**Engineer:** The binder covers a largely acidic surface of helices, loops and a little strand, with exposed aromatic side chains. It belongs to HolC, the DNA polymerase III chi subunit from Alteromonadales.

The target sequence is: MSQVVFYVFTTEEKSSSVAISAHFAYACRIAAFFYAQNKKVFIYTDSKEDAFAVDEYLWQFDGDSFVPHNLLGEGPKFGTPVEISWQVPLHPRPILINLSQKTPDFAINFQKIIDFVPFPEPQKIAARIRYSTYRKMGLTLSTQTVESNSTVESTNKTED

The starting minibinder, 64 residues long, is: SIFSEEERKERFKYFMRKINKAAARFRKLIAETKGKDKKLYAKYIKELEKVLKSKKERIDWYNQ

Predicted structure:
């Protein structure tokens, strides 16, 4: 059964990069975590511009590590461990990281979906719609609060 | 196609620059590192070389 985890930003936080939002930067850390677990990742964005920003950030956000990644359509024939696109995925993968404001129809084909509740109110409204849509799709939902620290939040909050 | 021909050329130059820089960085880190992290950096270099080989094969096709 597919599982959805929402990371909730309860305070306004700035990313370490002027080119990327706080939840985009956090998503790249999650992608690195799954890569270290040998899990292939697909990162879905609203736009080409957003996909380019994620691609650039993954090259530089941690100088002592490397996350092999490519934009869909640029990588090797069977892709690298992390693929990024604003278009539908071409290959099955276990992990979806949703950085779009919409609920992808293909989310049900992933074992685990990572989604976000950003701090700005318009994006919170969109996230509530995605949460409701995932539930109507029959997916198992949970939440985790993101705190200002250097590690992933361990707090879980399941509302359904 | 997701990208125009001009975009693909610019994306390729960008990609080669990033790959070569990363490979140089991890070769340096391997030389300076003792113990357990050496295996991790060697894994990164192997992944980079695999991607680089694939991209070079595509360049040869493009430049014919």
């Amino acid at each position: 059964m597919s599982q959805v985890v929402f990371y909730v930003f309860t305070t306004e936080e700035k990313s370490s990069s002027v080119a990327i939002s706080a939840h985009f930067a956090y998503a790249c850390r999650i992608a690195a975590f799954f890569y270290a677990q040998n899990k292939k990742v697909f990162i879905y964005t609203d736009s080409k511009e957003d996909a380019f920003a994620v691609d650039e950030y993954l090259w530089q956000f941690d100088g002592d590590s490397f996350v092999p990644h490519n934009l869909l359509g640029e990588g090797p024939k069977f892709g690298t461990p992390v693929e990024i696109s604003w278009q539908v995925p071409l290959h099955p993968r276990p992990i979806l990281i949703n950085l779009s404001q919409k609920t992808p129809d293909f989310a049900i084909n992933f074992q685990k979906i990572i989604d976000f509740v950003p701090f700005p109110e318009p994006q919170k409204i969109a996230a509530r719609i995605r949460y409701s849509t995932y539930r109507k799709m029959g997916l198992t939902l949970s939440t985790q609060t993101v705190e200002s620290n250097s590690t992933v939040e361990s707090t879980n909050k399941t509302e359904d | 196609s997701i990208f125009s021909e001009e975009e693909r050329k610019e994306r390729f130059k960008y990609f080669m620059r990033k790959i070569n820089k990363a490979a140089a960085r991890f070769r340096k880190l391997i030389a300076e590192t003792k113990g357990k992290d050496k295996k991790l950096y060697a894994k990164y270099i192997k992944e980079l070389e695999k991607v680089l080989k694939s991209k070079k094969e595509r360049i040869d096709w493009y430049n014919q």

How do they meet?

**Analyst:** The binder's opening loop lies against target F52 and W86. Helix 1 surrounds target W59 and pairs positive charges with target D55, E56 and E74, and both helices reach the target loop from G63 to F66. All structures and binding effects here are computed predictions, not laboratory measurements.

**Engineer:** What does R25→E do in binder helix 1?

**Analyst:** It comes out behind the starting design in the prediction. Binder R25 rests on target G63 and hydrogen bonds to its backbone. Glutamate cannot donate that bond, which may matter in this design, but the variant has no reliable placement to show its new contacts.

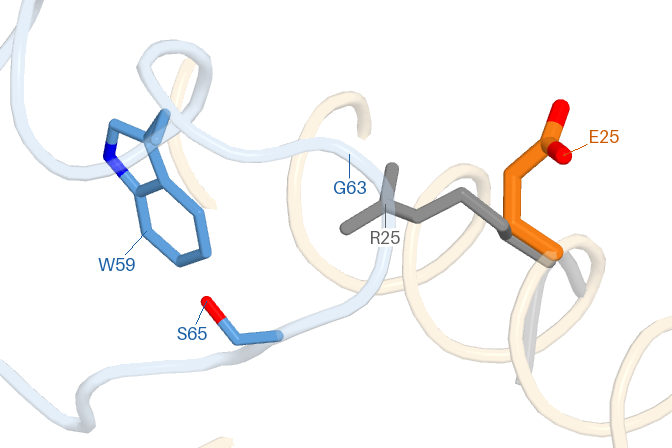
R25→E overlaid on the earlier pose by target W59, G63 and S65, with the old side chain gray, the new one orange and target residues blue. These views use one predicted model apiece and draw its polar contacts as dashes; a bond that most other predictions lack is treated as absent in the text.

**Engineer:** And R11→V, in the same helix?

**Analyst:** The substitution is computed to be unfavorable. Binder R11 forms salt bridges with target D55 and E74, whereas the valine design cannot be placed with confidence. A short, uncharged side chain probably serves this acidic patch poorly.

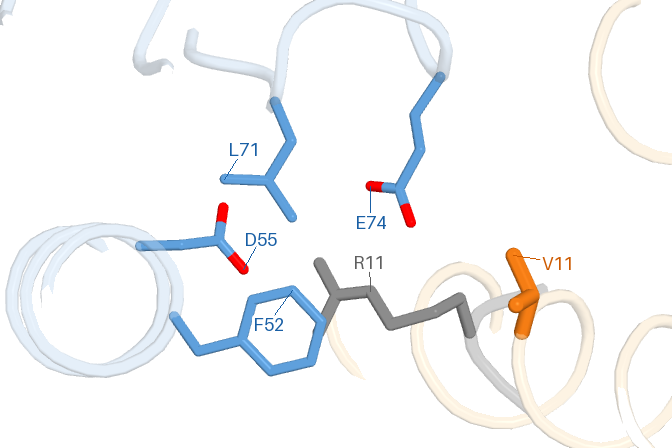
R11→V overlaid on the earlier pose, with target F52, D55, L71 and E74.

**Engineer:** What about F3→T/E47→R, in the opening loop and helix 2?

**Analyst:** The prediction puts the pair behind the start. Binder F3 lies against target F52 and E74, while binder E47 only grazes target Y35 and F66. Losing the aromatic ring could cost packing, but the new pose is uncertain and neither substitution is isolated.

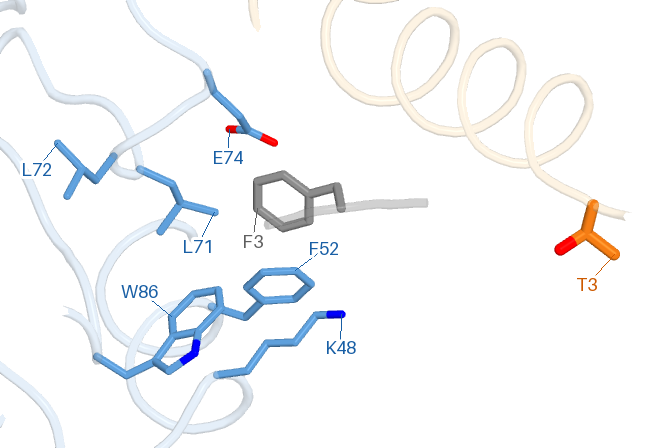
F3→T overlaid on the earlier pose, with target K48, F52, L71, L72, E74 and W86.

**Engineer:** How does K18→I fare in helix 1?

**Analyst:** It is computed to be unfavorable, so the starting design stays. Binder K18 pairs with target E56 and lies along target W59. Isoleucine keeps hydrocarbon but gives up charge and reach, a plausible cost, though its own contacts are unresolved.

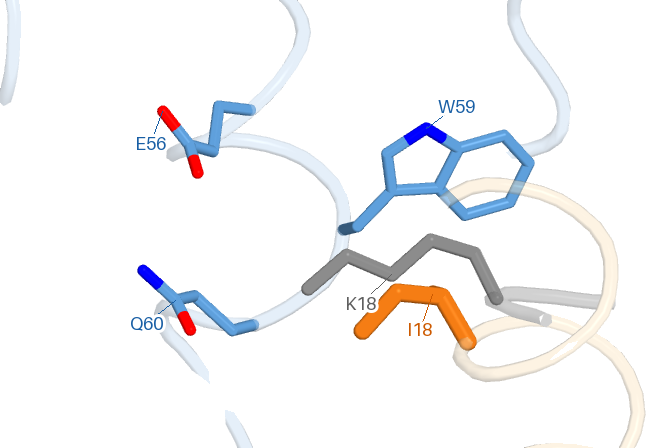
K18→I with target E56, W59 and Q60.

**Engineer:** And L29→K, farther along that helix?

**Analyst:** This design comes out ahead in the prediction. Binder L29 hardly reaches target G63 and D64, whereas lysine rests against D64 and forms a salt bridge, likely a better match for an acidic loop. Binder E47 also gains a hydrogen bond to target Y35 and packing on target F66. L29→K is carried forward in the best design so far.

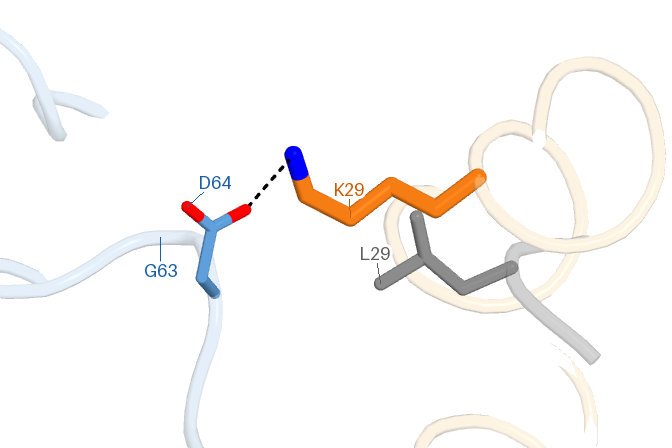
L29→K with target G63 and D64.

**Engineer:** On that background, what does R11→K/Y44→R do?

**Analyst:** It falls far behind in the prediction. Binder R11 bridges target D55 and E74 and touches L71, while Y44, in binder helix 2, lies against target S65 and F66. The pair shortens one positive side chain and trades an aromatic ring for a charge. No dependable pose emerges, and their effects cannot be separated here.

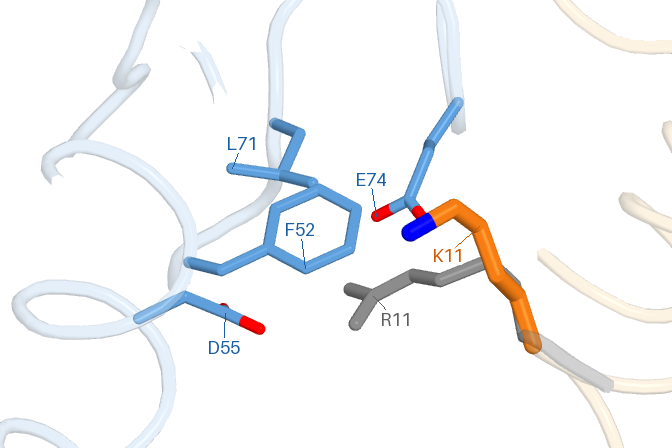
R11→K overlaid on the earlier pose, with target F52, D55, L71 and E74.

**Engineer:** What about F3→I/K29→Q?

**Analyst:** That is computed to be strongly unfavorable. Binder F3 fits against target F52, E74 and W86, and binder K29 pairs with target D64. Isoleucine lacks the flat ring and glutamine lacks the charge. Either might contribute, but the variant's position on the target is uncertain.

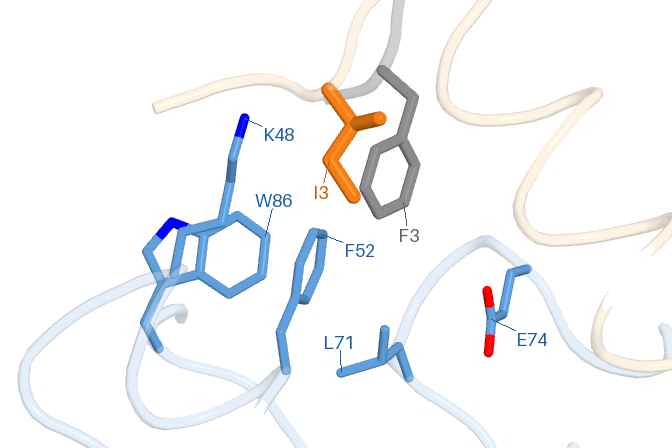
F3→I with target K48, F52, L71, E74 and W86.

**Engineer:** And S1→N/I45→T, at the binder's N terminus and in helix 2?

**Analyst:** The pair comes out far ahead in the prediction and joins L29→K in the best design so far. Neither position holds a steady target contact before or after, so direct contacts don't explain it. Elsewhere, binder I19 gains packing on target F66. At target D64, binder K43 gains packing and Y44 a hydrogen bond, while binder Y41 lets go and K29 loses its packing. The helices may settle differently, but neither substitution can take the credit alone.

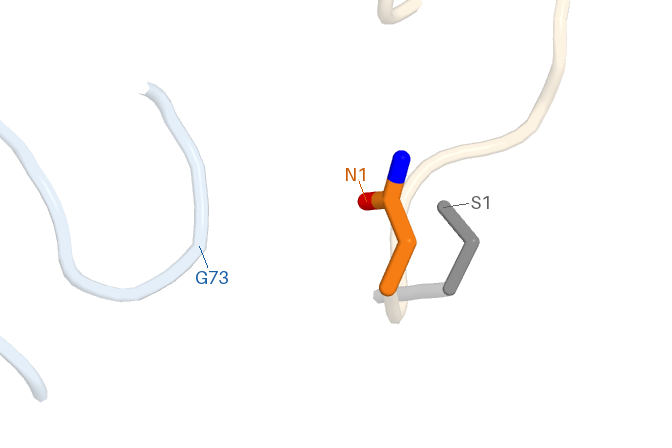
S1→N with target G73.

**Engineer:** From there, what does R11→K do by itself?

**Analyst:** It comes out about level in the prediction and is not kept. Lysine still lies against target L71 and E74 but loses arginine's salt bridges to D55 and E74, so these seem dispensable here. That casts suspicion on Y44→R in the earlier pair, although the background has changed.

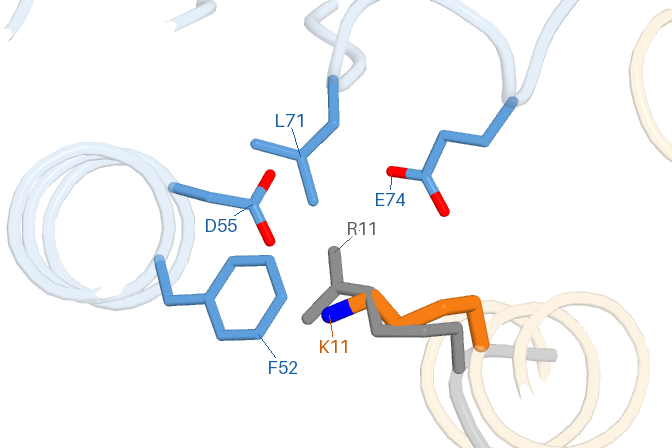
R11→K with target F52, D55, L71 and E74.

**Engineer:** How about K21→Y in helix 1?

**Analyst:** The computed effect is neutral. Binder K21 hydrogen bonds to the backbone of target E159, near the chain's end, and tyrosine finds no lasting partner. A bond to a possibly mobile tail may be worth little.

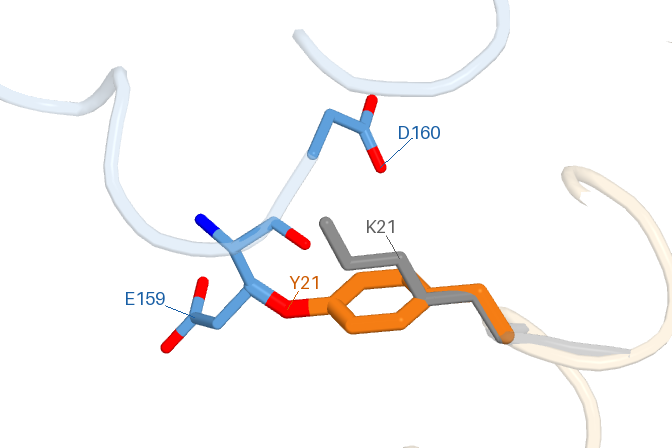
K21→Y with target E159 and D160.

**Engineer:** And F3→D/K21→E?

**Analyst:** Predicted binding is about unchanged. Binder F3 had nestled among target K48, F52, L71, E74 and W86, and binder K21 had reached target E159. Neither acidic replacement keeps a steady contact, and binder I2 leaves target W86. The contacts don't explain why so much lost packing is tolerated.

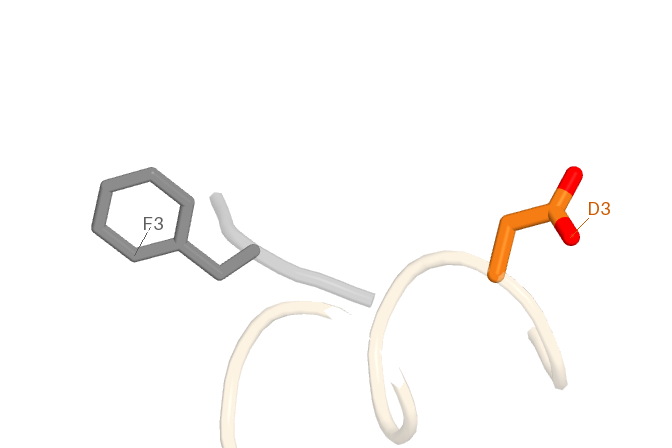
F3→D with the old binder overlaid on the new pose and no target residue close enough to draw.

**Engineer:** What happens with Y14→R in helix 1?

**Analyst:** The prediction has it roughly even with the best design so far. Binder Y14 hydrogen bonds to target E56 and leans on W59. Arginine instead makes salt bridges with target D55 and E56, so charge pairing may offset the lost ring contact.

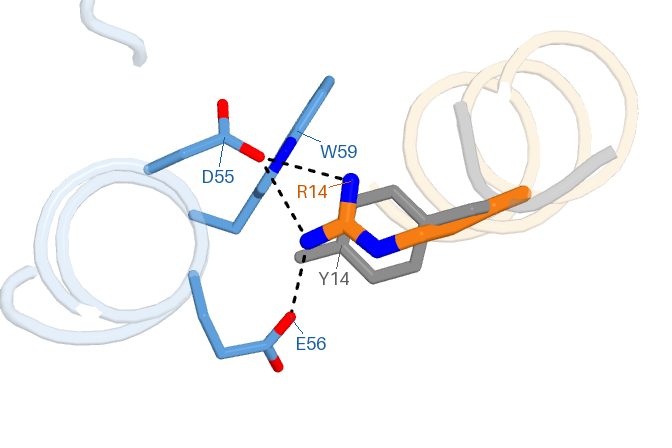
Y14→R with target D55, E56 and W59.

**Engineer:** And the combination Y14→R/I19→A?

**Analyst:** It is also computed to be neutral. Binder R14 now pairs only with target E56. Binder I19 had packed against target W59 and F66, whereas alanine just brushes W59. Binder K50 gains a hydrogen bond to the backbone of target F66, and binder W61 moves its bond from the backbone of target G75 to G73. Those adjustments may compensate.

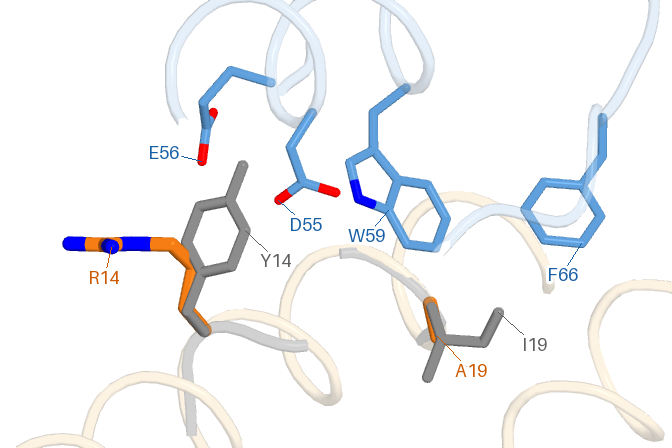
Y14→R/I19→A with target D55, E56, W59 and F66.

**Engineer:** What does K21→E do alone?

**Analyst:** It makes no appreciable difference in the prediction. Glutamate loses the bond to the backbone of target E159 and gains nothing steady. Together with the tyrosine result, this suggests that binder position 21 is permissive.

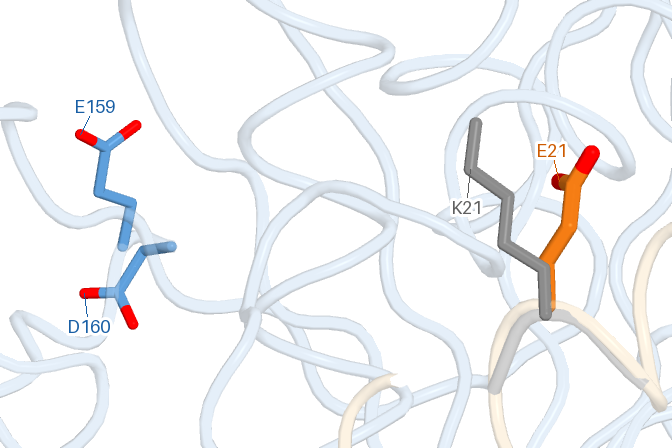
K21→E with target E159 and D160.

**Engineer:** How does F26→Q/R58→K fare, with a substitution in each helix?

**Analyst:** It comes out behind in the prediction. Binder F26 covers target D64, S65 and F66, while glutamine only bonds to the backbone of target G63. Binder R58 meets target E74 through packing, a salt bridge and a backbone hydrogen bond, and lysine keeps just the last. Binder K29 replaces R25 in bonding to target G63, binder K50 comes off target F66, and binder W61 shifts its bond from target G75 to G73. Thinner contact at either substituted site could be responsible.

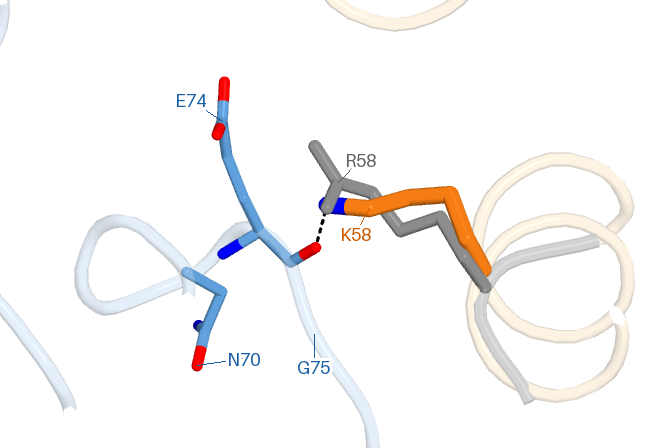
R58→K with target N70, E74 and G75.

**Engineer:** What about W61→Q, near the end of helix 2?

**Analyst:** The design holds level in the prediction. Binder W61 lies over target G73, E74 and G75 and bonds to the G75 backbone. Glutamine touches target G75 and P76 and bonds to the K77 backbone, apparently a fair exchange along this loop.

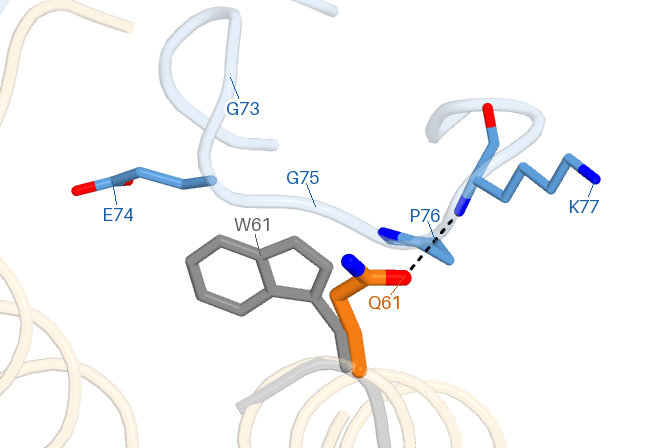
W61→Q with target G73, E74, G75, P76 and K77.

**Engineer:** And E7→D/W61→R?

**Analyst:** Together they are computed to be neutral. In binder helix 1, the shorter aspartate loses E7's salt bridge to target K48, and binder F3 also slips off target F52. Binder R61 covers less of the loop than tryptophan but touches target G75 and bonds to the G73 and G75 backbones. That loop seems to accept various hydrogen bond donors.

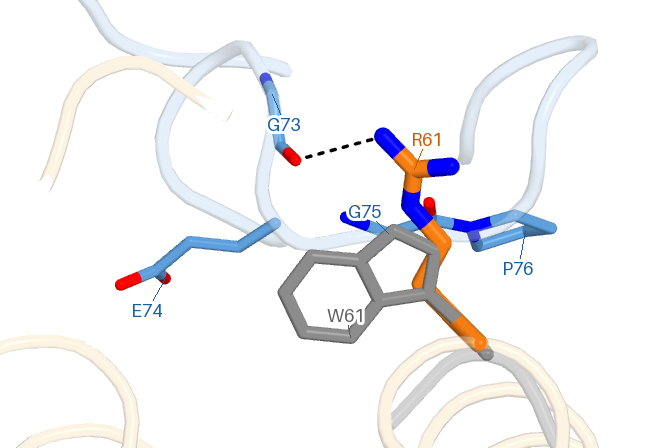
W61→R with target G73, E74, G75 and P76.

**Engineer:** What does R25→E do on the present background?

**Analyst:** This time the prediction shows about no change. Arginine's packing and backbone bond at target G63 disappear, and glutamate makes no stable contact. The same substitution sets the starting design back, so the interface may now depend less on this position.

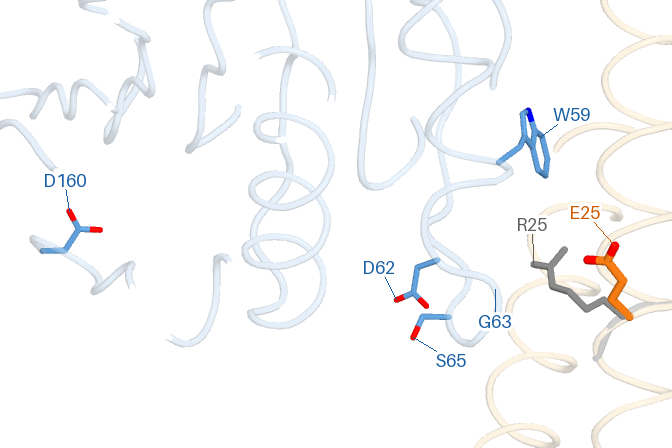
R25→E with target W59, D62, G63, S65 and D160.

**Engineer:** How about R11→E/R58→E?

**Analyst:** The pair is computed to be unfavorable. Both binder arginines had formed salt bridges to target E74, and R11 also to target D55. Binder E11 now presses a like charge against E74, while binder E58 only skims target E74, G75 and P76. Binder F3 leaves target F52, and binder K50 trades packing on target F66 for a backbone bond. Repulsion and lost charge pairing are likely causes, though neither substitution is isolated.

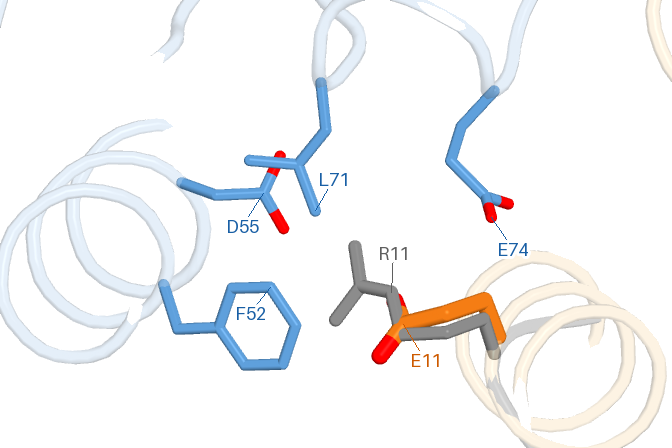
R11→E with target F52, D55, L71 and E74.

**Engineer:** Which design is best overall?

**Analyst:** The one carrying S1→N/L29→K/I45→T, which is far ahead of the start in the prediction and has a confidently modelled interface.

Its sequence is: NIFSEEERKERFKYFMRKINKAAARFRKKIAETKGKDKKLYAKYTKELEKVLKSKKERIDWYNQ

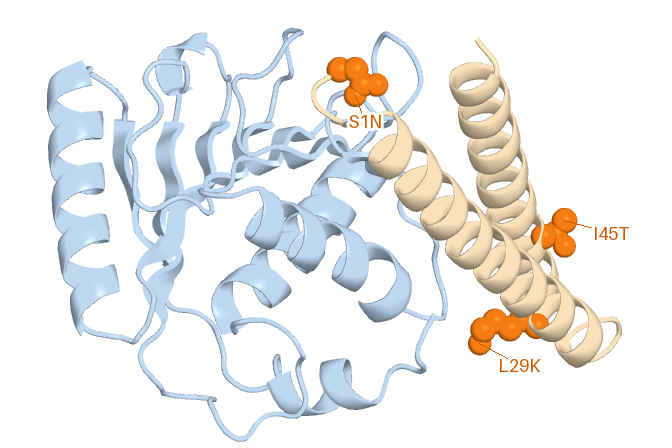
The whole final complex, with the target pale blue, the binder pale orange and the side chains that differ from the start as orange spheres.

**Engineer:** What does this target want from a binder?

**Analyst:** The predictions favor long, positive side chains facing its acidic residues: arginine or lysine at binder position 11 near target E74, lysine at 18 for target E56, lysine at 29 for target D64, and arginine at 58 for target E74. They also favor keeping aromatic binder F26 and Y44 against the target's D64 to F66 loop, although the evidence for positions 26, 44 and 58 comes from paired substitutions. Binder F15 and I19 supply nonpolar cover for target W59, and helix 2 lines target F66. Binder N1 and T45 are favored as a pair despite lacking steady target contacts.

In the best design, the predictions tolerate the replacements tried at binder positions 3, 7, 14, 19, 21, 25 and 61, but earlier designs with changes at 3 or 25 fall behind, so tolerance may depend on background. The predictions argue against branched nonpolar residues at 11 or 18, against designs that give up the rings at 26 or 44, and against acids at both 11 and 58, beside target E74.